Researcher: The site on this NUDIX domain-containing protein from Streptosporangiales mixes exposed hydrophobic side chains with histidines, charges and backbone groups. How does a 64-residue minibinder cover the greasy parts while satisfying the polar ones?

The target is: MRVRGILLTPAVGMLTIKRLRPRMEPYWVLPGGAVEDNDATPEDALLREMREELGGHTHIHSLIHVIDGSDEAELYFLATIKFWDLAQRTGPEFTEPARGAYHVEEVPLTAEGIASIDLKPQQVAQLLAQHQSGVFDLADLRLR

The starting binder is: MTVEEKLKEMLRKAEKAKSDKELFEILKEFQRWKAENVQKDEELKKEGAKAFKELVRFVFKFLR

The two are predicted to dock like this:
């Protein structure tokens, strides 16, 4: 099981991670990662991942999308993040030199901002493009 | 009701809110109000977007 955050910033942007690989076009992903054995809930995993990847503190609003593939489910949470500190990031991918480029990028939560990047997965990019002006009105999939 | 008047209403509610749930409902209410009141006029859309940004910054001060 994996968790990802659509992280609304004070500037009404979202935080993304730009991936740069040799001989490939850049693409963007949402911050997050695997749920670990020590995580009591998927929400706790998200909060831990946001501290590790961004040095940030987040407030979860809702579960707005689930991709339930054959391998594992990915849960997409709408959350707020009022600050982050990339100097306080932890984890081997952030403390080891010579990894591929791993850039935190704030993108405006607008139709234009979303269209300006290749956000993966496409289902989430389409959801955000359609609902960017009403994200807090999306159904919370936890309340079924 | 003007954008400025709606923003002032939302800021007063945010200051009195007692939970993160109430704060998120305030953000949702403003988004709904914008969809109903400003989408047909480009200058009002810009004003609404600027006001929403101000509301978000203010709400973030109170999230626990």

Modeller: All structures and binding effects here are computational predictions, not measurements. The binder's second helix lies against the target's Phe136 and Asp137. Its third helix runs along the target's Leu8 to Val12, and its tail reaches His59, Thr80 and Lys82. Each trial is compared with the parent sequence, the best design up to that point.

Researcher: Is the K28R variant predicted to be a poorer binder than the parent sequence?

Modeller: Yes, far poorer. Lys28, in the binder's second helix, rests against the target's Phe136 and Asp137. Arginine keeps the charge, but the variant has no reliable placement on the target. Its longer side chain and broad guanidinium group may fit badly here.

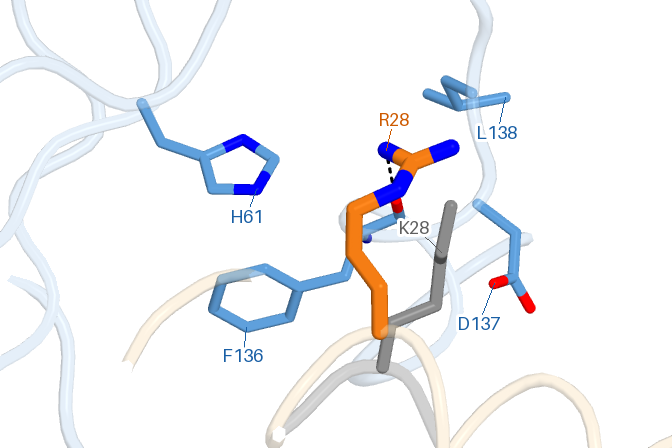
K28R near the target's His61, Phe136 and Asp137, with the old side chain gray, the new one orange and target residues blue. In every panel, a dashed line is a polar contact in that particular model; the text counts only contacts that most of the models share.

Researcher: Weaker or stronger in the prediction: the binder with F24M, F60D and L63A?

Modeller: Much weaker. The binder's Phe24, in the second helix, covers the target's His61, Thr80 and Phe136. Its third-helix Phe60 spans Leu8 to Pro10, Thr80 and Lys82, and its tail residue Leu63 meets His59 and Thr80. No convincing complex remains. Losing hydrophobic bulk and burying a carboxylate could both be costly, but the substitutions cannot be separated.

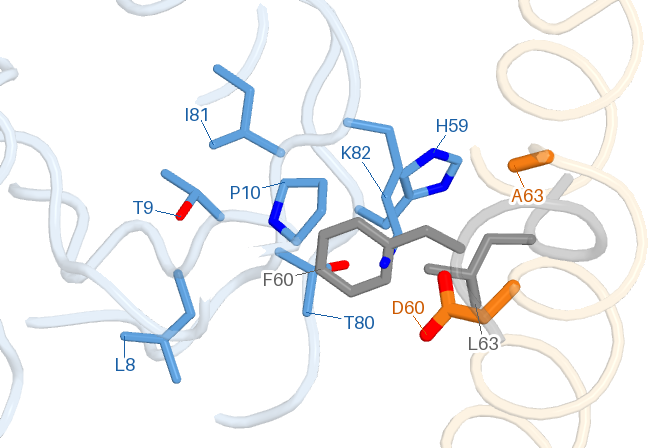
F60D and L63A near the target's Pro10, His59, Thr80 and Lys82.

Researcher: How is F52M expected to fare?

Modeller: Far worse. Phe52, in the binder's third helix, leans on the target's Val12, and with methionine the binding arrangement becomes uncertain. A flexible chain probably cannot replace the rigid ring, even though both are hydrophobic.

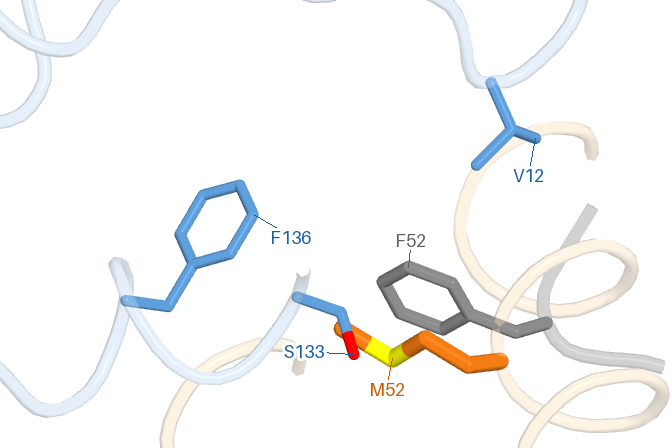
F52M near the target's Val12, Ser133 and Phe136.

Researcher: Is L63M a poorer binder in the model?

Modeller: No, a better one, and it becomes the parent sequence. Like leucine, the binder's Met63 lies against the target's His59 and Thr80 and makes a backbone hydrogen bond to Lys82. The binder's Phe60 loses touch with the target's Leu8. These contacts do not explain the gain, though an unbranched chain may settle more comfortably here.

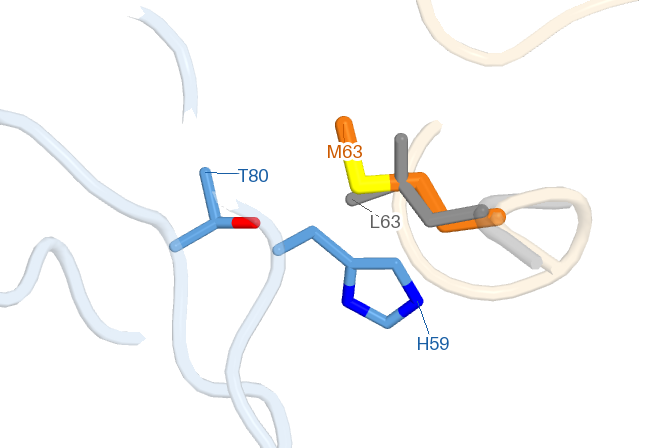
L63M beside the target's His59 and Thr80.

Researcher: With Met63 in place, is K28R predicted to be weaker or stronger?

Modeller: Much weaker. The binder's Lys28 contacts the target's Phe136 and Asp137, while the arginine variant again finds no dependable position. The altered tail does not compensate.

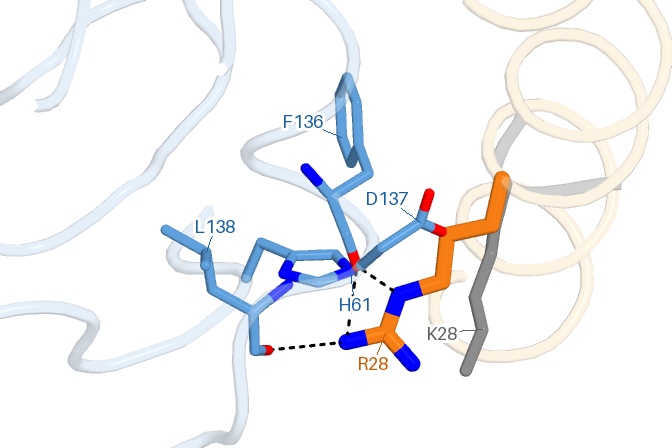
K28R near the target's Phe136, Asp137 and Leu138.

Researcher: How does the combination of R57K, F60M and R64S fare in the prediction?

Modeller: Better, and all three carry forward. In the binder's third helix, Lys57 still touches the target's Pro10 but lacks arginine's hydrogen bond to that backbone. Met60 keeps phenylalanine's contacts with the target's Thr9, Pro10 and Thr80 to Lys82, without the backbone hydrogen bond to Lys82. At the binder's tip, Arg64 only grazes the target's His59, and serine grazes His57 and His59. The binder's Val56 now reaches the target's Leu8. Easier packing might outweigh the lost bonds, but no single substitution can take the credit.

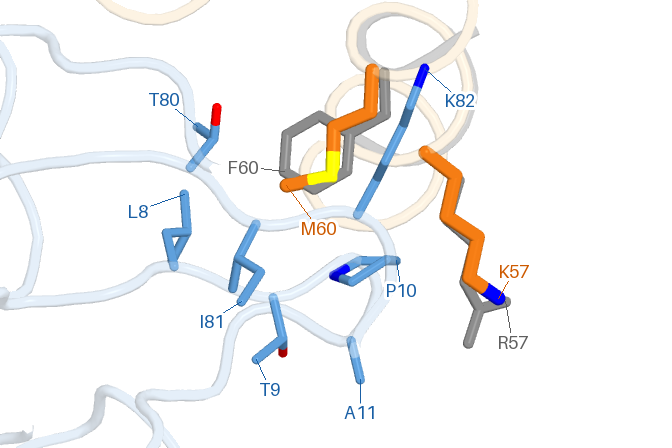
F60M and R57K near the target's Leu8, Pro10, Thr80 and Lys82.

Researcher: On this new parent sequence, is K28R expected to bind more poorly?

Modeller: Yes, far more poorly. The binder's Lys28 lies against the target's Phe136 and forms a salt bridge with Asp137. Arginine instead hydrogen-bonds to His61 and the Phe136 backbone. The binder's Gln31 loses its bonds to the target's Val135 and Phe136 backbone and bonds to Ser133, while the binder's Phe52 gains contact with Ser133 and Phe136. Arginine seems to disrupt a polar network that the new contacts cannot replace.

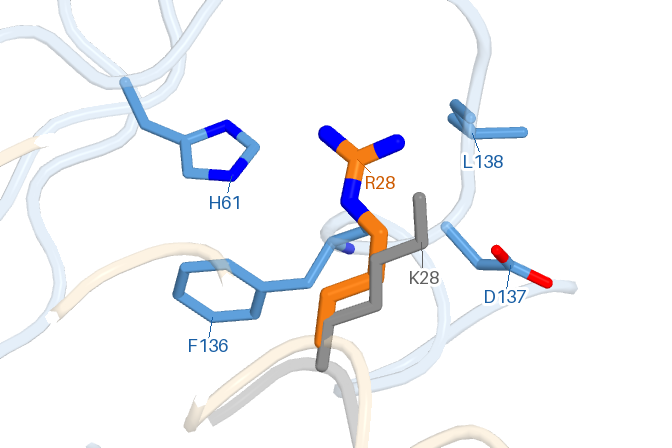
K28R among the target's His61, Phe136 and Asp137.

Researcher: Weaker or stronger, as computed: E25D, K28R and F58E together?

Modeller: Much weaker. The binder's Glu25, in the second helix, and Phe58, in the third, have no lasting target contacts, whereas its Lys28 pairs with the target's Asp137. The variant cannot be placed with confidence. K28R alone could account for that, so the other substitutions remain unjudged.

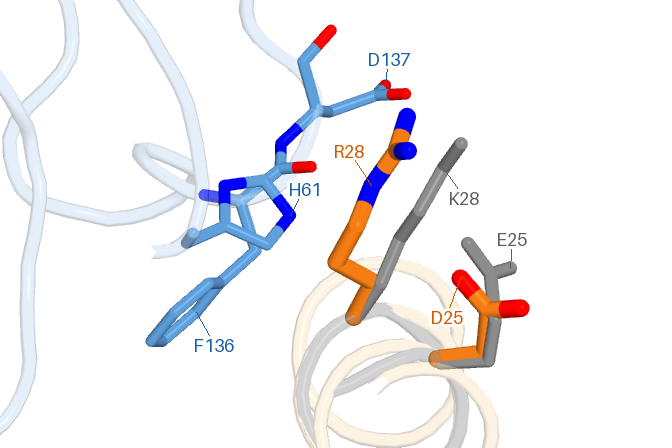
K28R and E25D, with the variant laid onto the earlier design's pose, near the target's His61, Phe136 and Asp137.

Researcher: How does S64P fare in the model?

Modeller: About equally, so serine stays. The binder's last residue goes from brushing the target's His57 and His59 to resting on His59 with a backbone hydrogen bond. The binder's Asp20 also touches and hydrogen-bonds to that histidine. These added contacts bring no clear advantage, perhaps because they lie at the exposed rim.

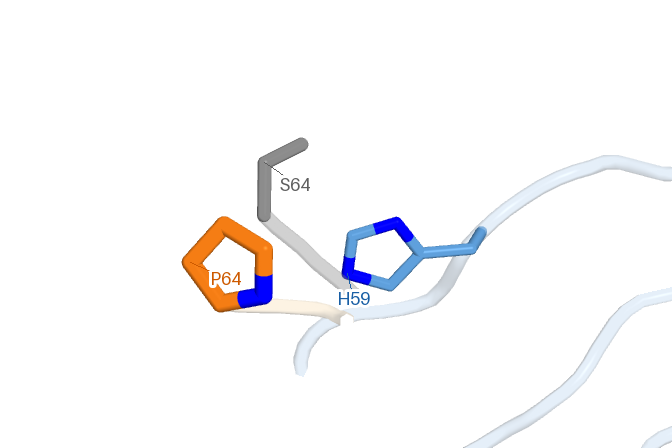
S64P beside the target's His59.

Researcher: Is K16E predicted to be a poorer binder?

Modeller: No, an equivalent one, and it is not kept. Position 16, in the binder's first helix, has no stable target contact with either charge, which probably explains the tolerance.

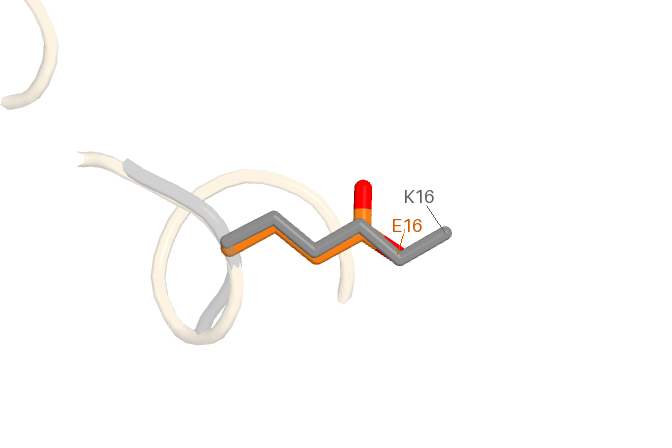
K16E, with no target residue close enough to draw.

Researcher: Weaker or stronger in the prediction: M10A?

Modeller: Neither, so Met10 stays. It also sits in the binder's first helix, and neither residue engages the target. The modelled interface apparently does not depend on its bulk.

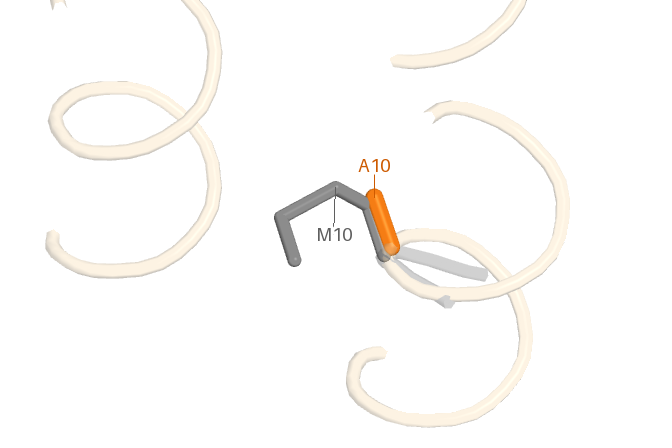
M10A, with no target residue near enough to show.

Researcher: How is K21E expected to fare?

Modeller: About equally, leaving the parent sequence unchanged. Although position 21 belongs to the binder's second helix, neither lysine nor glutamate holds a target contact, so the charge seems to matter little.

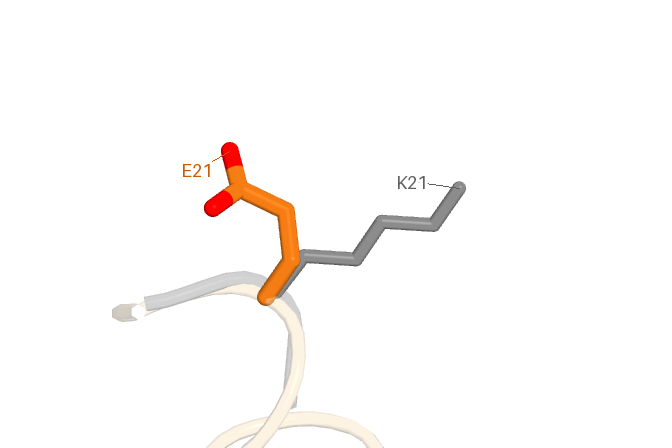
K21E, with no target residue in drawing range.

Researcher: Is K61E a poorer binder in the model?

Modeller: No, it is equivalent and is not adopted. Lys61, in the binder's third helix, has no persistent target contact. Glutamate just skims the target's Lys82, while the binder's Met63 loses its backbone hydrogen bond to that residue. The changes may offset each other, or both may be minor.

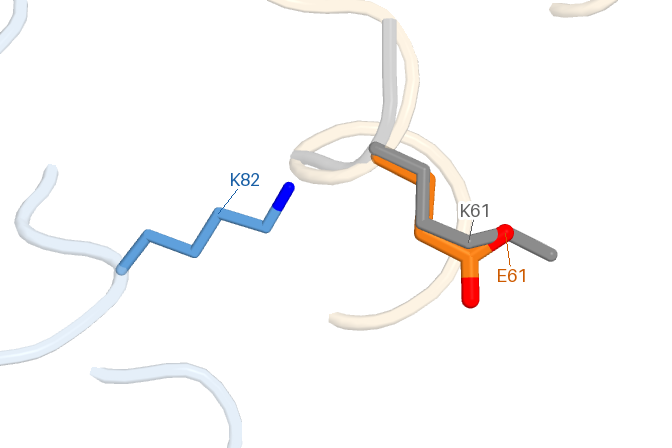
K61E near the target's Lys82.

Researcher: Weaker or stronger, as predicted: K8R, K28R and M63L?

Modeller: Much weaker. The binder's first-helix Lys8 stays clear of the target, its Lys28 pairs with the target's Asp137, and its Met63 covers His59 and Thr80. No trustworthy complex emerges. K28R is the likeliest cause, though restoring leucine also undoes an earlier gain.

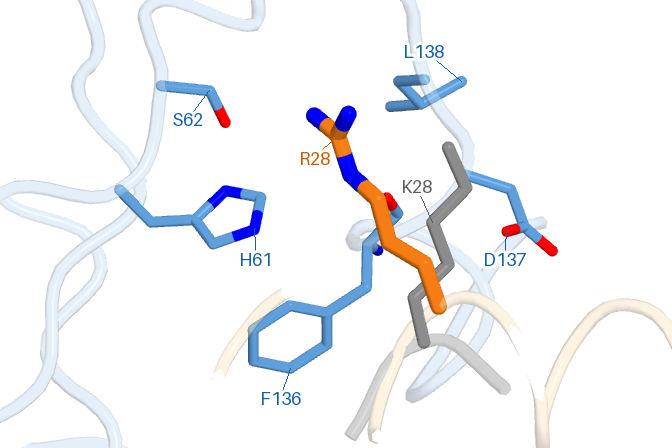
K28R near the target's His61, Ser62, Phe136 and Asp137.

Researcher: How does the variant with K28M, R32N and F52D fare computationally?

Modeller: Far worse. The binder's Lys28 and Arg32, a turn apart on the second helix, both form salt bridges with the target's Asp137, and its Phe52 covers Val12. The variant docks differently, with Met28 on the target's Val12 and neither Asn32 nor Asp52 holding a contact. Removing the charge pairs and the ring together plausibly unseats it, though their shares are unknown.

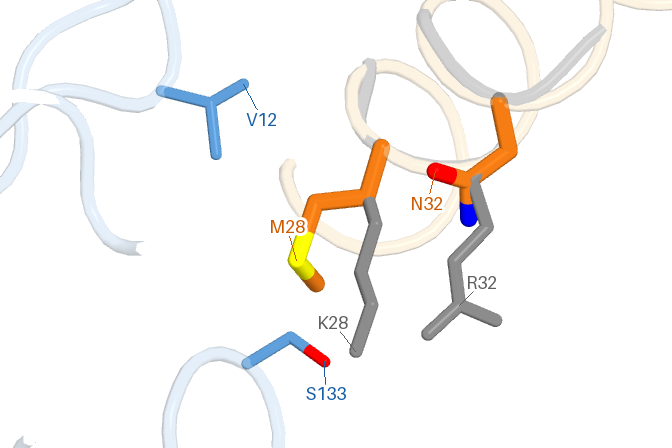
K28M and R32N, with the old binder laid onto the new pose, near the target's Val12 and Ser133.

Researcher: Is F52Y expected to be a poorer binder?

Modeller: Yes, far poorer. The binder's Tyr52 still touches the target's Val12, but its Gln31 trades a hydrogen bond to the Val135 backbone for one to the Ser133 backbone. The added hydroxyl may crowd this spot or be poorly solvated. Taken with F52M, this suggests a need for both a ring and a nonpolar tip.

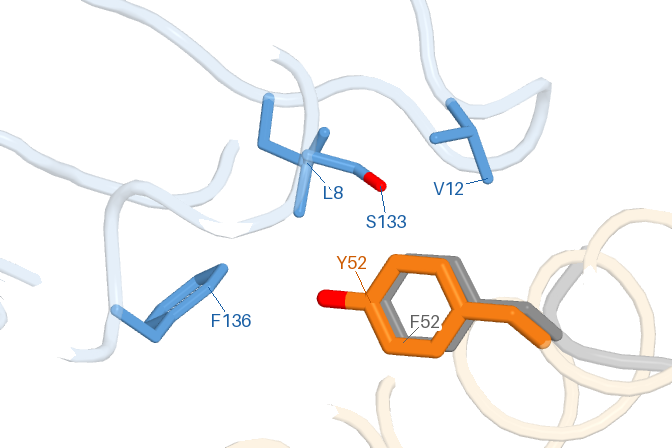
F52Y near the target's Leu8, Val12, Ser133 and Phe136.

Researcher: Weaker or stronger in the model: K50E?

Modeller: Neither, and lysine stays. Position 50, in the binder's third helix, makes no regular target contact before or after, so the reversed charge probably has little to act on.

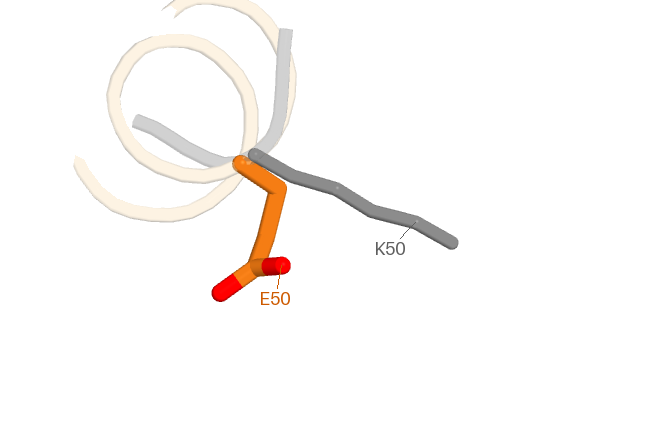
K50E, with no target residue close enough to appear.

Researcher: How are F24Y, R32P and M63F predicted to fare together?

Modeller: Far worse. The binder's Phe24 sits among the target's His59 to His61, Thr80 and Phe136. Its Arg32 pairs with Asp137, and its Met63 lies on His59 and Thr80. The variant's placement is unresolved. A buried hydroxyl, a helix-breaking proline that removes a charge, or a bulkier tail could each be responsible.

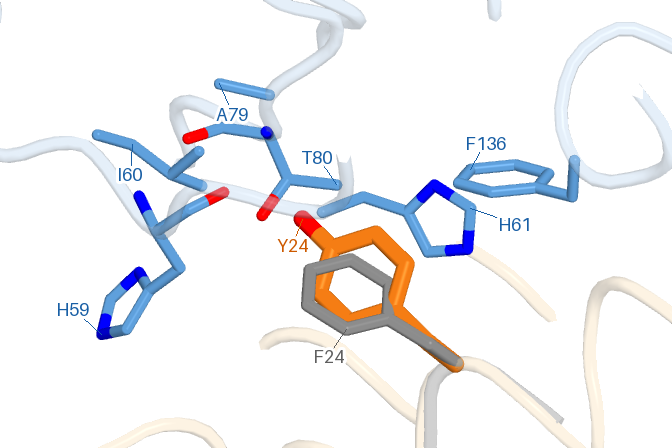
F24Y, with the variant laid onto the earlier design's pose, near the target's His59, Ile60, His61, Thr80 and Phe136.

Researcher: Is Q31R a poorer binder in the prediction?

Modeller: Yes, far poorer. Gln31, in the binder's second helix, nestles against the target's Gly134 and Phe136 and hydrogen-bonds to the backbone of Val135 and Phe136. With arginine, no binding mode is credible. Glutamine's amide both donates and accepts hydrogen bonds, while arginine's longer side chain only donates, which probably suits this backbone poorly.

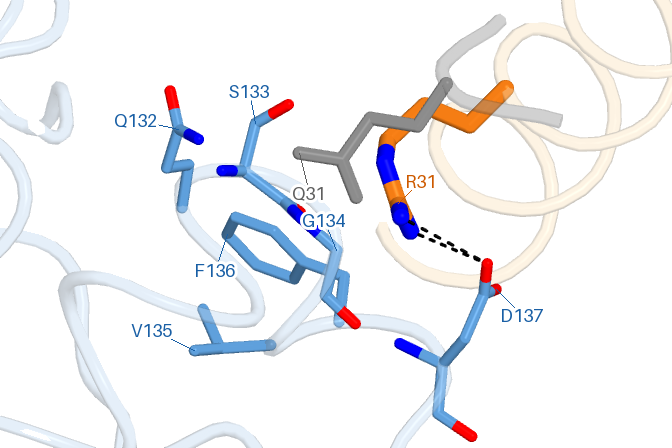
Q31R near the target's Ser133, Gly134, Val135 and Phe136.

Researcher: Which design comes out best overall?

Modeller: The one carrying R57K, F60M, L63M and R64S. It is predicted to bind better than the start, with a confidently modelled interface.

Its sequence is: MTVEEKLKEMLRKAEKAKSDKELFEILKEFQRWKAENVQKDEELKKEGAKAFKELVKFVMKFMS

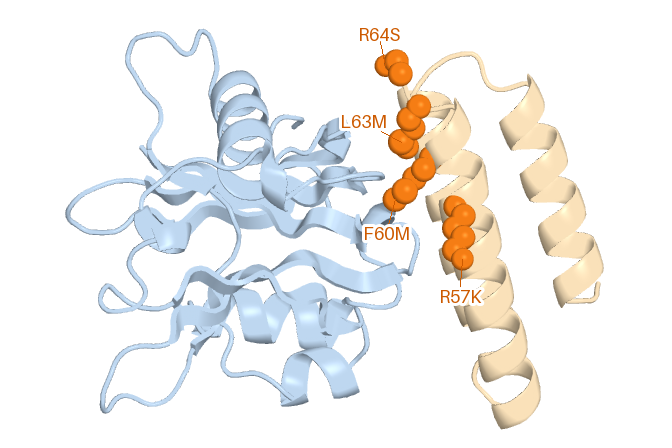
The whole final complex, with the target pale blue, the binder pale orange and side chains that differ from the start as orange spheres.

Researcher: What does this target want from a binder?

Modeller: The predictions favor a precise fit around the target's Phe136 and Asp137: binder Lys28 for the salt bridge and Gln31 for the backbone hydrogen bonds. The binder's Phe24 and Leu27 supply hydrophobic cover and Arg32 a further positive charge, though none is tested alone.

Along the target's Leu8 to Val12, they favor phenylalanine at binder position 52, with Lys53, Val56 and Lys57 lining the same stretch. Near the target's Thr80, flexible hydrophobic chains do well: binder Met63 on its own evidence, and Met60 as part of a combination.

They argue against arginine at binder positions 28 and 31, and methionine or tyrosine at 52, however conservative some of these look. Charge reversals outside the interface and extra contacts at the binder's tip leave predicted binding about the same.